User: What chemical problem does this site pose? The target is a LytTR family DNA-binding domain-containing protein from Enterococcus cecorum, and the design is an 89-residue minibinder.

Target: GLKEKEKVRIDLKDIQRIYSANKQVFCMVNGQEYQLLERLYQLQEKLPNSFVQISRTEMIQIQAVNKLAITRSGIIEIIFKDRQKTSASRRYLKKVKEVLEHA

Starting binder: ESLEIAKEPNVEAFLKGYKHHILEKYSSKGYFSEDEVDIVKSHFRIMYDRVKNNKNLSKKEKKKYLKIIEKFLNASSKDLLKLIKELAQ

This is the structural model for those sequences.
């Protein structure tokens, strides 16, 4: 038998969020964080349009989103189907609303 | 369509990396607002469930990690930022 070094691959449809922190890029899948090989700008260029940027450092997948809400304090809150939350920057609000409406 | 991962996750590495994500995103004011506390705690709630159900962790490791996560879940808004800054020290 072959000795295989299994590479772990993450299906795009399972990804909830992609974000950068401390010069590294991560994705969130079912609450589990995985470190990715690519830089965020590379992912912005190659990922399908089901991924939308919500801040300078973070993208979300629209199929994972339950709802968007603007809180009383003005935070643009994104709530995932598993109840995880994140926030969008105001600069990105129009685009995020557009993408979610057409999803 | 898929992406290749660079490293397999572990709980301690996640906790260290997560503080940078949260601090970079939310700490510009030197405190967390109530809404930001709720967002941050939503991540710890998911992590709590994952640790609790993780078959690859020993009973001792689960007890250790769940205690740490509970501390964050139970923290006040003013204490949460302090705890995040101390994470992985």
């Amino acid at each position: 038998g072959l000795k295989e070094k299994e590479k772990v691959r993450i299906d795009l449809k399972d990804i909830q969020r992609i974000y950068s922190a401390n010069k590294q890029v991560f994705c969130m899948v079912n609450g589990q964080e995985y470190q990715l090989l690519e830089r965020l700008y590379q992912l912005q260029e190659k990922l399908p349009n089901s991924f939308v940027q919500i801040s300078r450092t973070e993208m979300i997948q629209i199929q994972a989103v339950n709802k968007l809400a603007i809180t009383r304090s003005g935070i643009i809150e994104i709530i995932f189907k598993d109840r995880q939350k994140t926030s969008a920057s105001r600069r990105y609000l129009k685009k995020v609303k557009e993408v979610l409406e057409h999803a | 369509e898929s992406l290749e991962i660079a490293k397999e996750p572990n709980v301690e590495a996640f906790l260290k990396g997560y503080k940078h994500h949260i601090l970079e995103k939310y700490s510009s004011k030197g405190y967390f607002s109530e809404d930001e506390v709720d967002i941050v705690k939503s991540h710890f709630r998911i992590m709590y469930d994952r640790v609790k159900n993780n078959k690859n962790l020993s009973k001792k490791e689960k007890k250790k990690y769940l205690k740490i996560i509970e501390k964050f879940l139970n923290a006040s808004s003013k204490d949460l930022l302090k705890l995040i800054k101390e994470l992985a020290q």

Expert: The site mixes exposed backbone, hydrophobic side chains and charges of both signs, so a binder must cover greasy surface while compensating polar groups for the water they lose. This one uses a strand and two helices. All structures and binding effects here are computed estimates, not measurements. Each variant is built on and compared with the reference, the best design so far.

User: Do E1Y and K25Y give better affinity than the starting design has?

Expert: No, predicted affinity is far poorer. In the reference, binder E1 pairs with the backbone of target L12, while K25, on the first helix, forms a salt bridge with target E58 and hydrogen bonds to T86 and S87. The variant cannot be placed reliably, and the two replacements' effects cannot be separated.

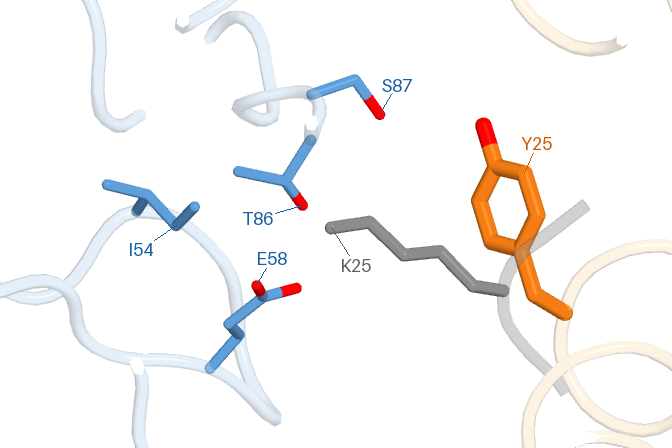
K25Y laid onto the reference pose near target E58, T86 and S87, with the old side chain gray, the new one orange and target residues blue. These views use one predicted model apiece and draw its polar contacts as dashes; some don't hold up in repeat predictions, and the text doesn't count them.

User: Does binding go down after D35T and I39L?

Expert: Yes, predicted binding drops sharply. On the binder's second helix, D35 normally hydrogen bonds to target T71 and S73, and I39 rests against target K85 and T86. No dependable complex emerges, and either replacement could be responsible.

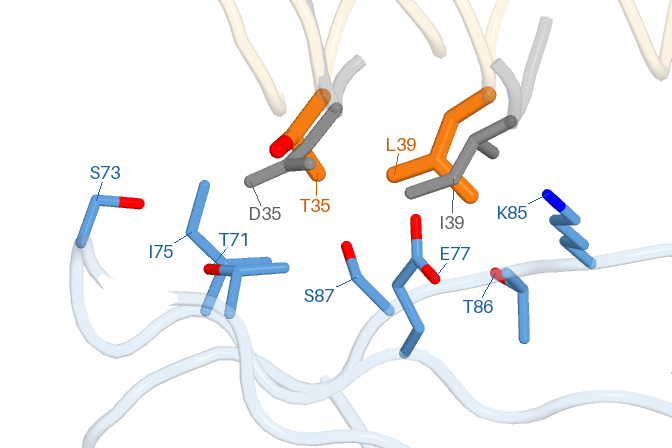
D35T and I39L beside target T71, S73, K85 and T86.

User: What would you expect from I46M?

Expert: Expect weaker binding. Methionine keeps this second-helix position against target G31 and also reaches Q84, but binder S42 loses its packing with target K85, and binder R50 its hydrogen bond to target Q32. The longer side chain may unsettle its neighbours.

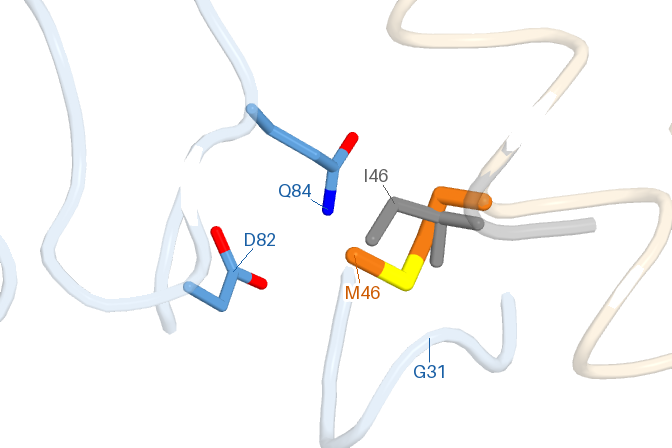
I46M with target G31, D82 and Q84.

User: Does I39L alone improve affinity?

Expert: No, computed affinity is much poorer, with no trustworthy bound arrangement. Leucine is about as hydrophobic as isoleucine but branches farther from the backbone, so the fit against target K85 and T86 probably depends on shape. This could account for the earlier result with D35T.

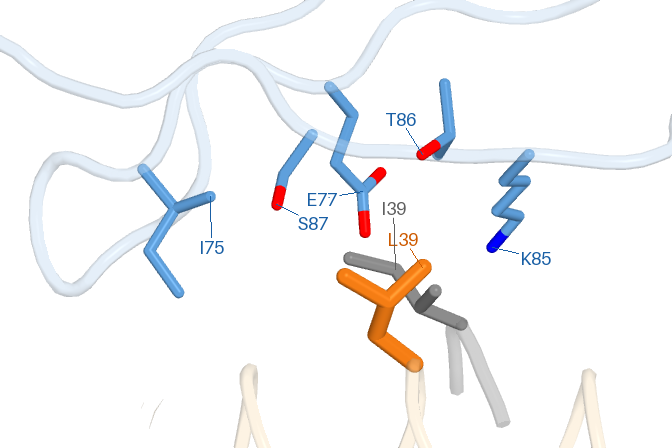
I39L near target I75, K85 and T86.

User: Is binding reduced by A6H with D38T?

Expert: Yes, it is predicted to fall. On the binder's strand, H6 keeps the backbone bond to target Q35 and adds contact with target K5 and K7. On the second helix, T38 removes a repulsion with target E77 but gives up the salt bridge to K85. That loss may matter, though neither replacement is isolated.

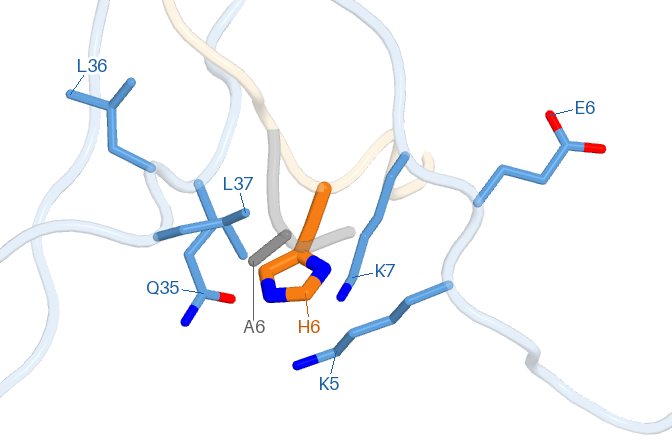
A6H among target K5, K7, Q35 and L37.

User: What should happen with E1I?

Expert: Expect binding to weaken. Isoleucine at the binder's tip touches target L12 and K46, but the backbone bond to L12 disappears, as does one from binder S2 to target R9. The added packing apparently cannot repay those bonds.

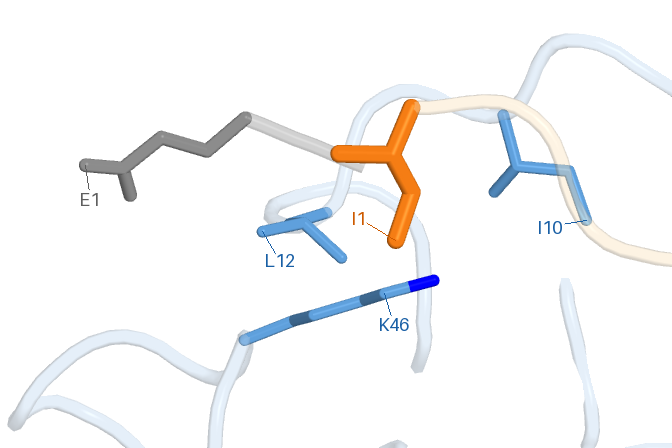
E1I near target I10, L12 and K46, with the old binder laid onto the new pose.

User: Do E4Y and I39S raise affinity?

Expert: No, modelled affinity is far lower, and the binder's placement becomes uncertain. Tyrosine cannot reproduce the salt bridge from binder E4 to target R9, and serine offers little of the nonpolar bulk of binder I39. Position 39 is already a suspect, but both could contribute.

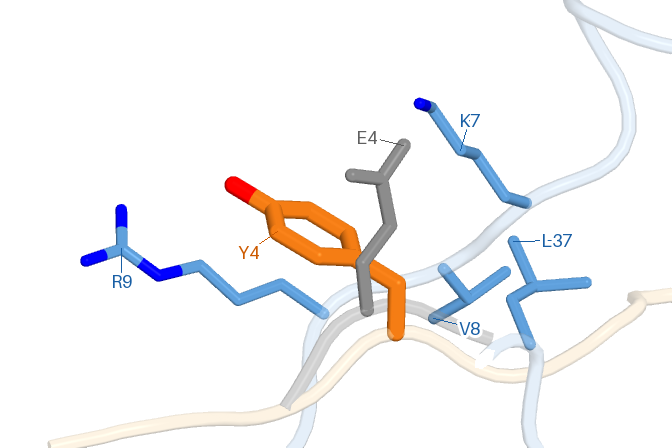
E4Y beside target K7, R9 and L37.

User: Does binding fall with D35H and R50H?

Expert: Yes, it falls in the prediction. Binder H35 lies against target I75 and E77, without aspartate's hydrogen bonds to T71 and S73. Farther along the second helix, H50 still touches target G31 and Q32 but lacks arginine's bonds to them. Either loss could explain the result.

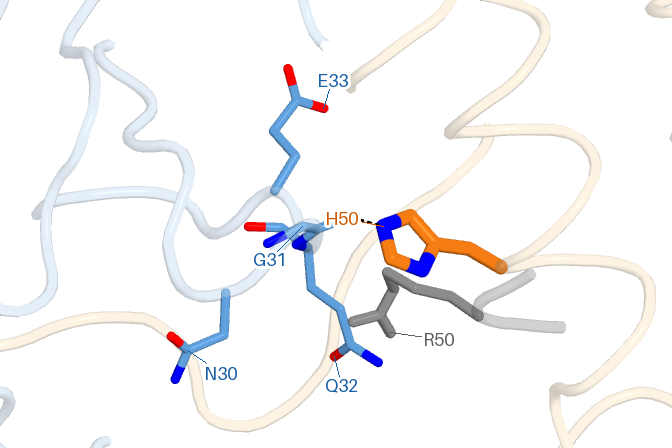
R50H with target G31, Q32 and E33.

User: What do you expect from K25L?

Expert: Expect much weaker binding, with no reliable docking. Leucine has no charge to offer target E58 and no side-chain donor for T86 or S87, which suggests that lysine's charged tip matters here.

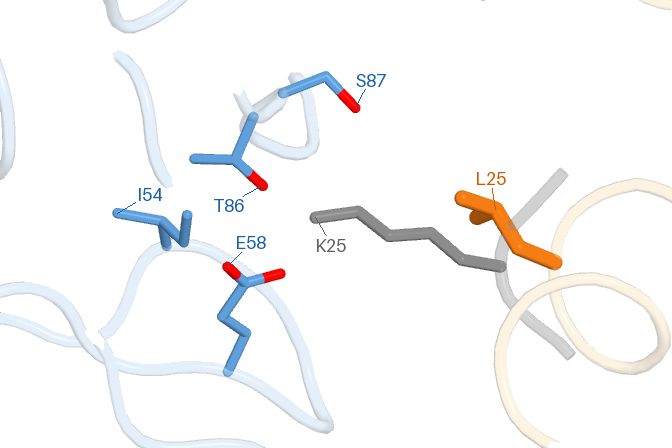
K25L laid onto the reference pose near target E58, T86 and S87.

User: Does E1Q give better affinity than the reference?

Expert: No, predicted affinity is about equal, so the reference stays. Unlike isoleucine, glutamine preserves the backbone bond to target L12. That pairing seems more important than a negative charge at the binder's tip.

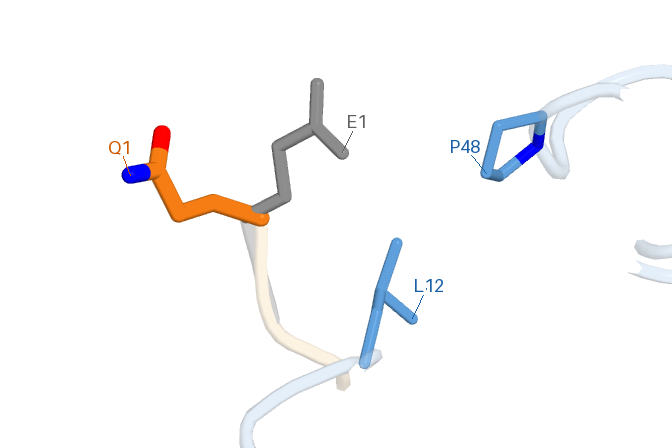
E1Q with target L12 and P48.

User: Does binding go down after K25G?

Expert: Yes, computed binding declines steeply, and no credible complex forms. Glycine removes the side chain that reaches target E58 and may also loosen the helix. Like tyrosine and leucine, it lacks a positive charge.

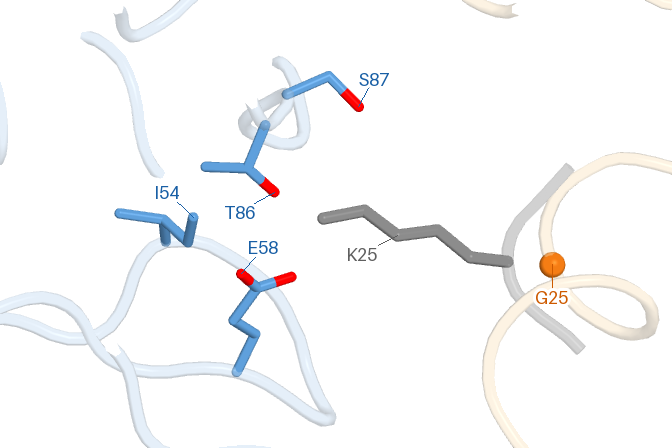
K25G laid onto the reference pose beside target I54, E58, T86 and S87.

User: What would G17K and H43E do together?

Expert: Expect far weaker binding, without a well-defined placement. In the reference, binder G17 on the first helix only grazes target A21, and H43 on the second bonds to the backbone of target K85. Lysine may crowd the interface, or glutamate may fail to replace that bond.

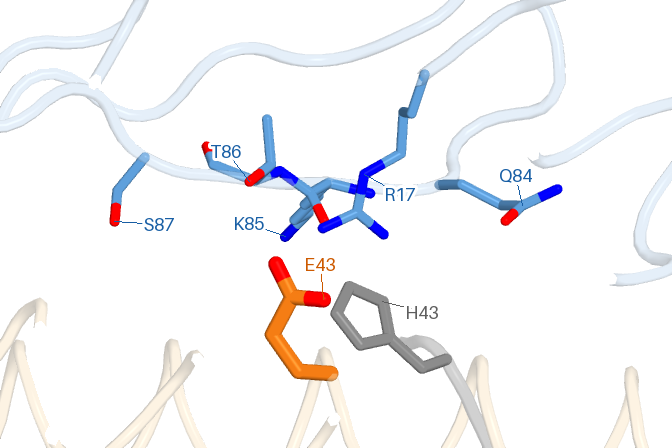
H43E near target R17, Q84, K85 and T86.

User: Does E4L improve affinity?

Expert: Yes, predicted affinity is better, and this variant becomes the reference. Binder E4 lies against target K7 and L37 and pairs with R9. L4 instead bonds to the backbone of target I10 and nestles among L12, L36 and L43, the place previously held by binder L3. Binder S2 likewise takes over from E1 in pairing with target L12. The strand has slipped by one residue, and the gain may come from that whole realignment.

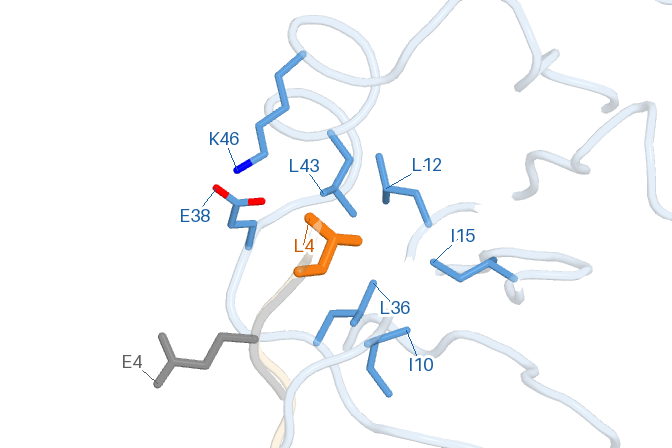
E4L among target I10, L12, L36 and L43.

User: Does adding H21L lower binding?

Expert: Yes, modelled binding drops greatly. Leucine keeps this first-helix position against target Y19 but cannot make histidine's hydrogen bond to target R17. Binder R50 also loses its bond to the backbone of target G31. Packing alone appears insufficient at position 21.

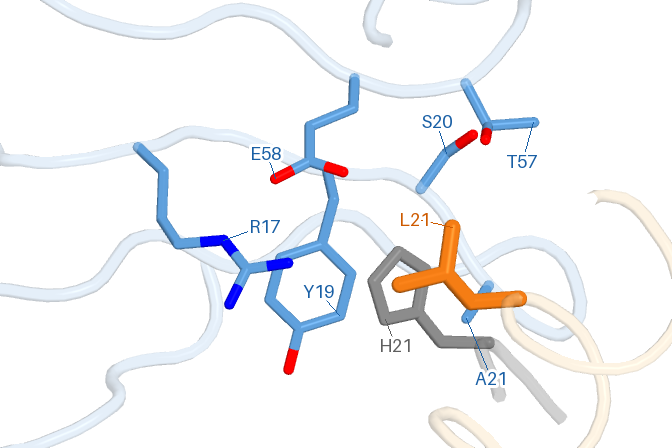
H21L with target R17, Y19 and E58.

User: What would you expect from I5W with P9D?

Expert: Expect much weaker binding. Binder W5 keeps isoleucine's contacts with target K7, R9 and L37 and adds V8. In the following loop, D9 gives up proline's packing against target Q32 and Y34 and merely brushes E33. Losing a rigid ring and bringing two acids together may hurt, though tryptophan's bulk could too.

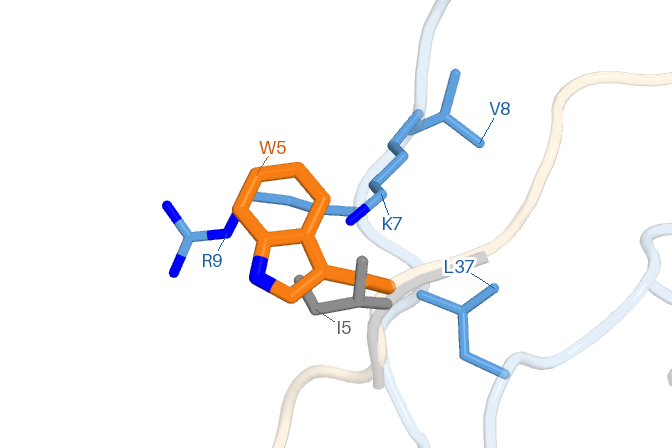
I5W beside target K7, V8, R9 and L37.

User: Do F14L and K25R give better affinity?

Expert: Yes, computed affinity improves, and both join E4L in the reference. On the first helix, L14 retains contact with target E33 and adds F26. Binder R25 keeps the salt bridge to target E58 and the bond to the S87 backbone, exchanging the T86 bond for contact with S55. Binder Y18 gains a hydrogen bond to target E33, while binder R50 loses its salt bridge there. Arginine fits the apparent need for positive charge, but neither replacement can be credited alone.

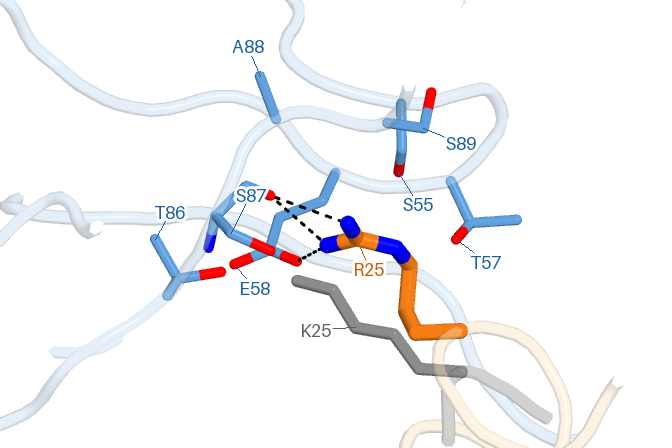
K25R with target S55, E58, T86 and S87.

User: Does binding decrease with H20I?

Expert: No, it is predicted to stay level, and the replacement is not kept. Isoleucine on the first helix holds contact with target A21 but loses N22, so histidine seems dispensable here.

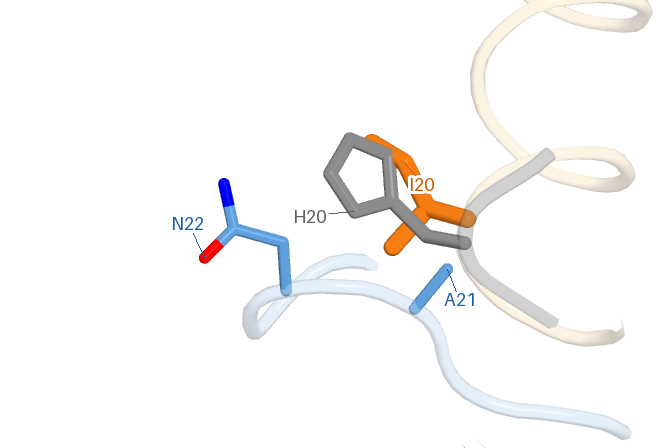
H20I beside target A21 and N22.

User: What should R50M do?

Expert: Expect roughly unchanged binding, leaving the reference as it is. Methionine still lies against target Q32 and E33 without arginine's hydrogen bonds. In this reference, a long side chain that packs there appears sufficient.

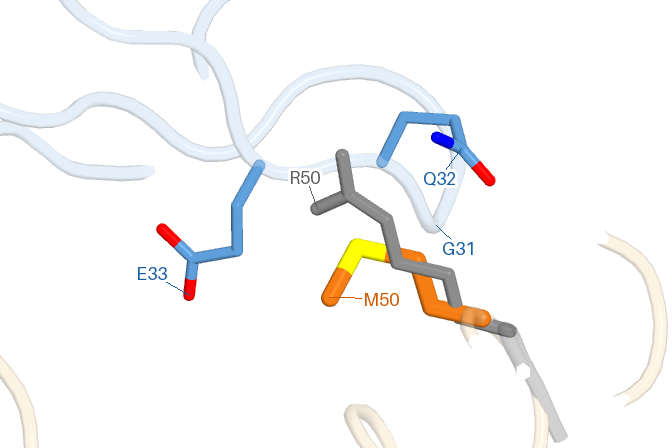
R50M near target G31, Q32 and E33.

User: Do G17A and H20I together improve affinity?

Expert: No, predicted affinity is poorer. Binder A17 presses on target F26, which glycine only skims, and binder I20 touches target A21 and N22. Target E33 loses binder Y18 and engages binder H43 instead. Since H20I alone is about neutral, alanine is the likely cause, at least in this pairing, perhaps because its methyl group nudges the helix.

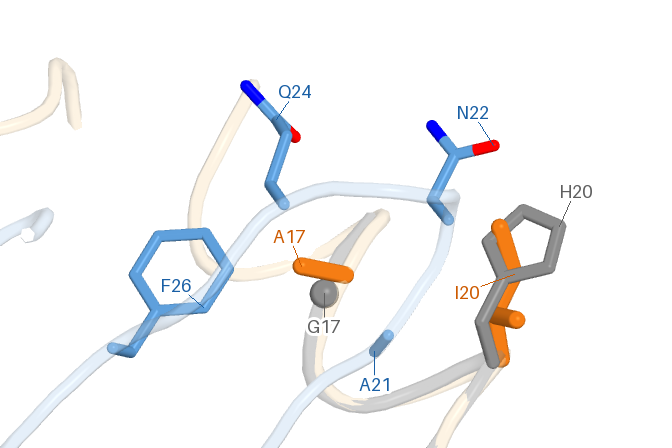
G17A and H20I with target A21, N22 and F26.

User: Which design comes out best, and what does this target want?

Expert: The best carries E4L, F14L and K25R. It is predicted to bind far better than the start, with a confidently modelled interface.

Final binder: ESLLIAKEPNVEALLKGYKHHILERYSSKGYFSEDEVDIVKSHFRIMYDRVKNNKNLSKKEKKKYLKIIEKFLNASSKDLLKLIKELAQ

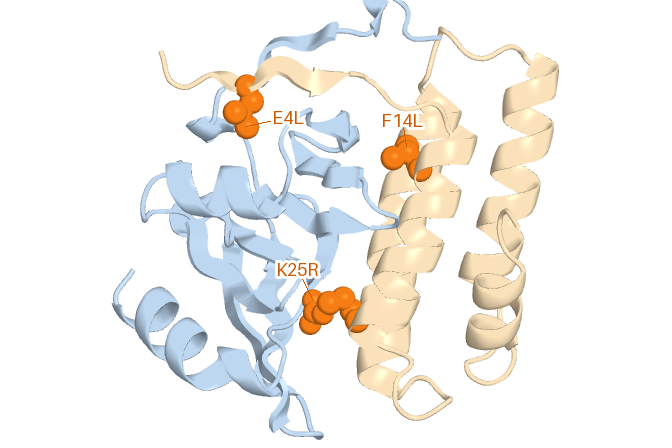
The final complex, with the target pale blue, the binder pale orange and the side chains changed by E4L, F14L and K25R as orange spheres.

The predictions favor a binder whose positions 2, 4, 6 and 7 pair with the backbone of target L12, I10, V8 and Q35, with leucine at 4 covering target L12, L36 and L43.

On the first helix, they favor a long, positive side chain at 25 for target E58, a hydrogen-bonding histidine at 21 for target R17, and probably glycine at 17. Leucine at 14 fits against target F26, though its own contribution is unknown. On the second helix, they favor isoleucine at 39 against target K85 and T86. The best design also keeps polar contacts from binder D35, D38, S42 and H43, none tested alone.

Binder positions 1, 20 and 50 tolerate some replacements. The predictions argue most clearly against removing the charge at 25, trading the hydrogen bond at 21 for hydrophobic bulk, or altering the branching at 39.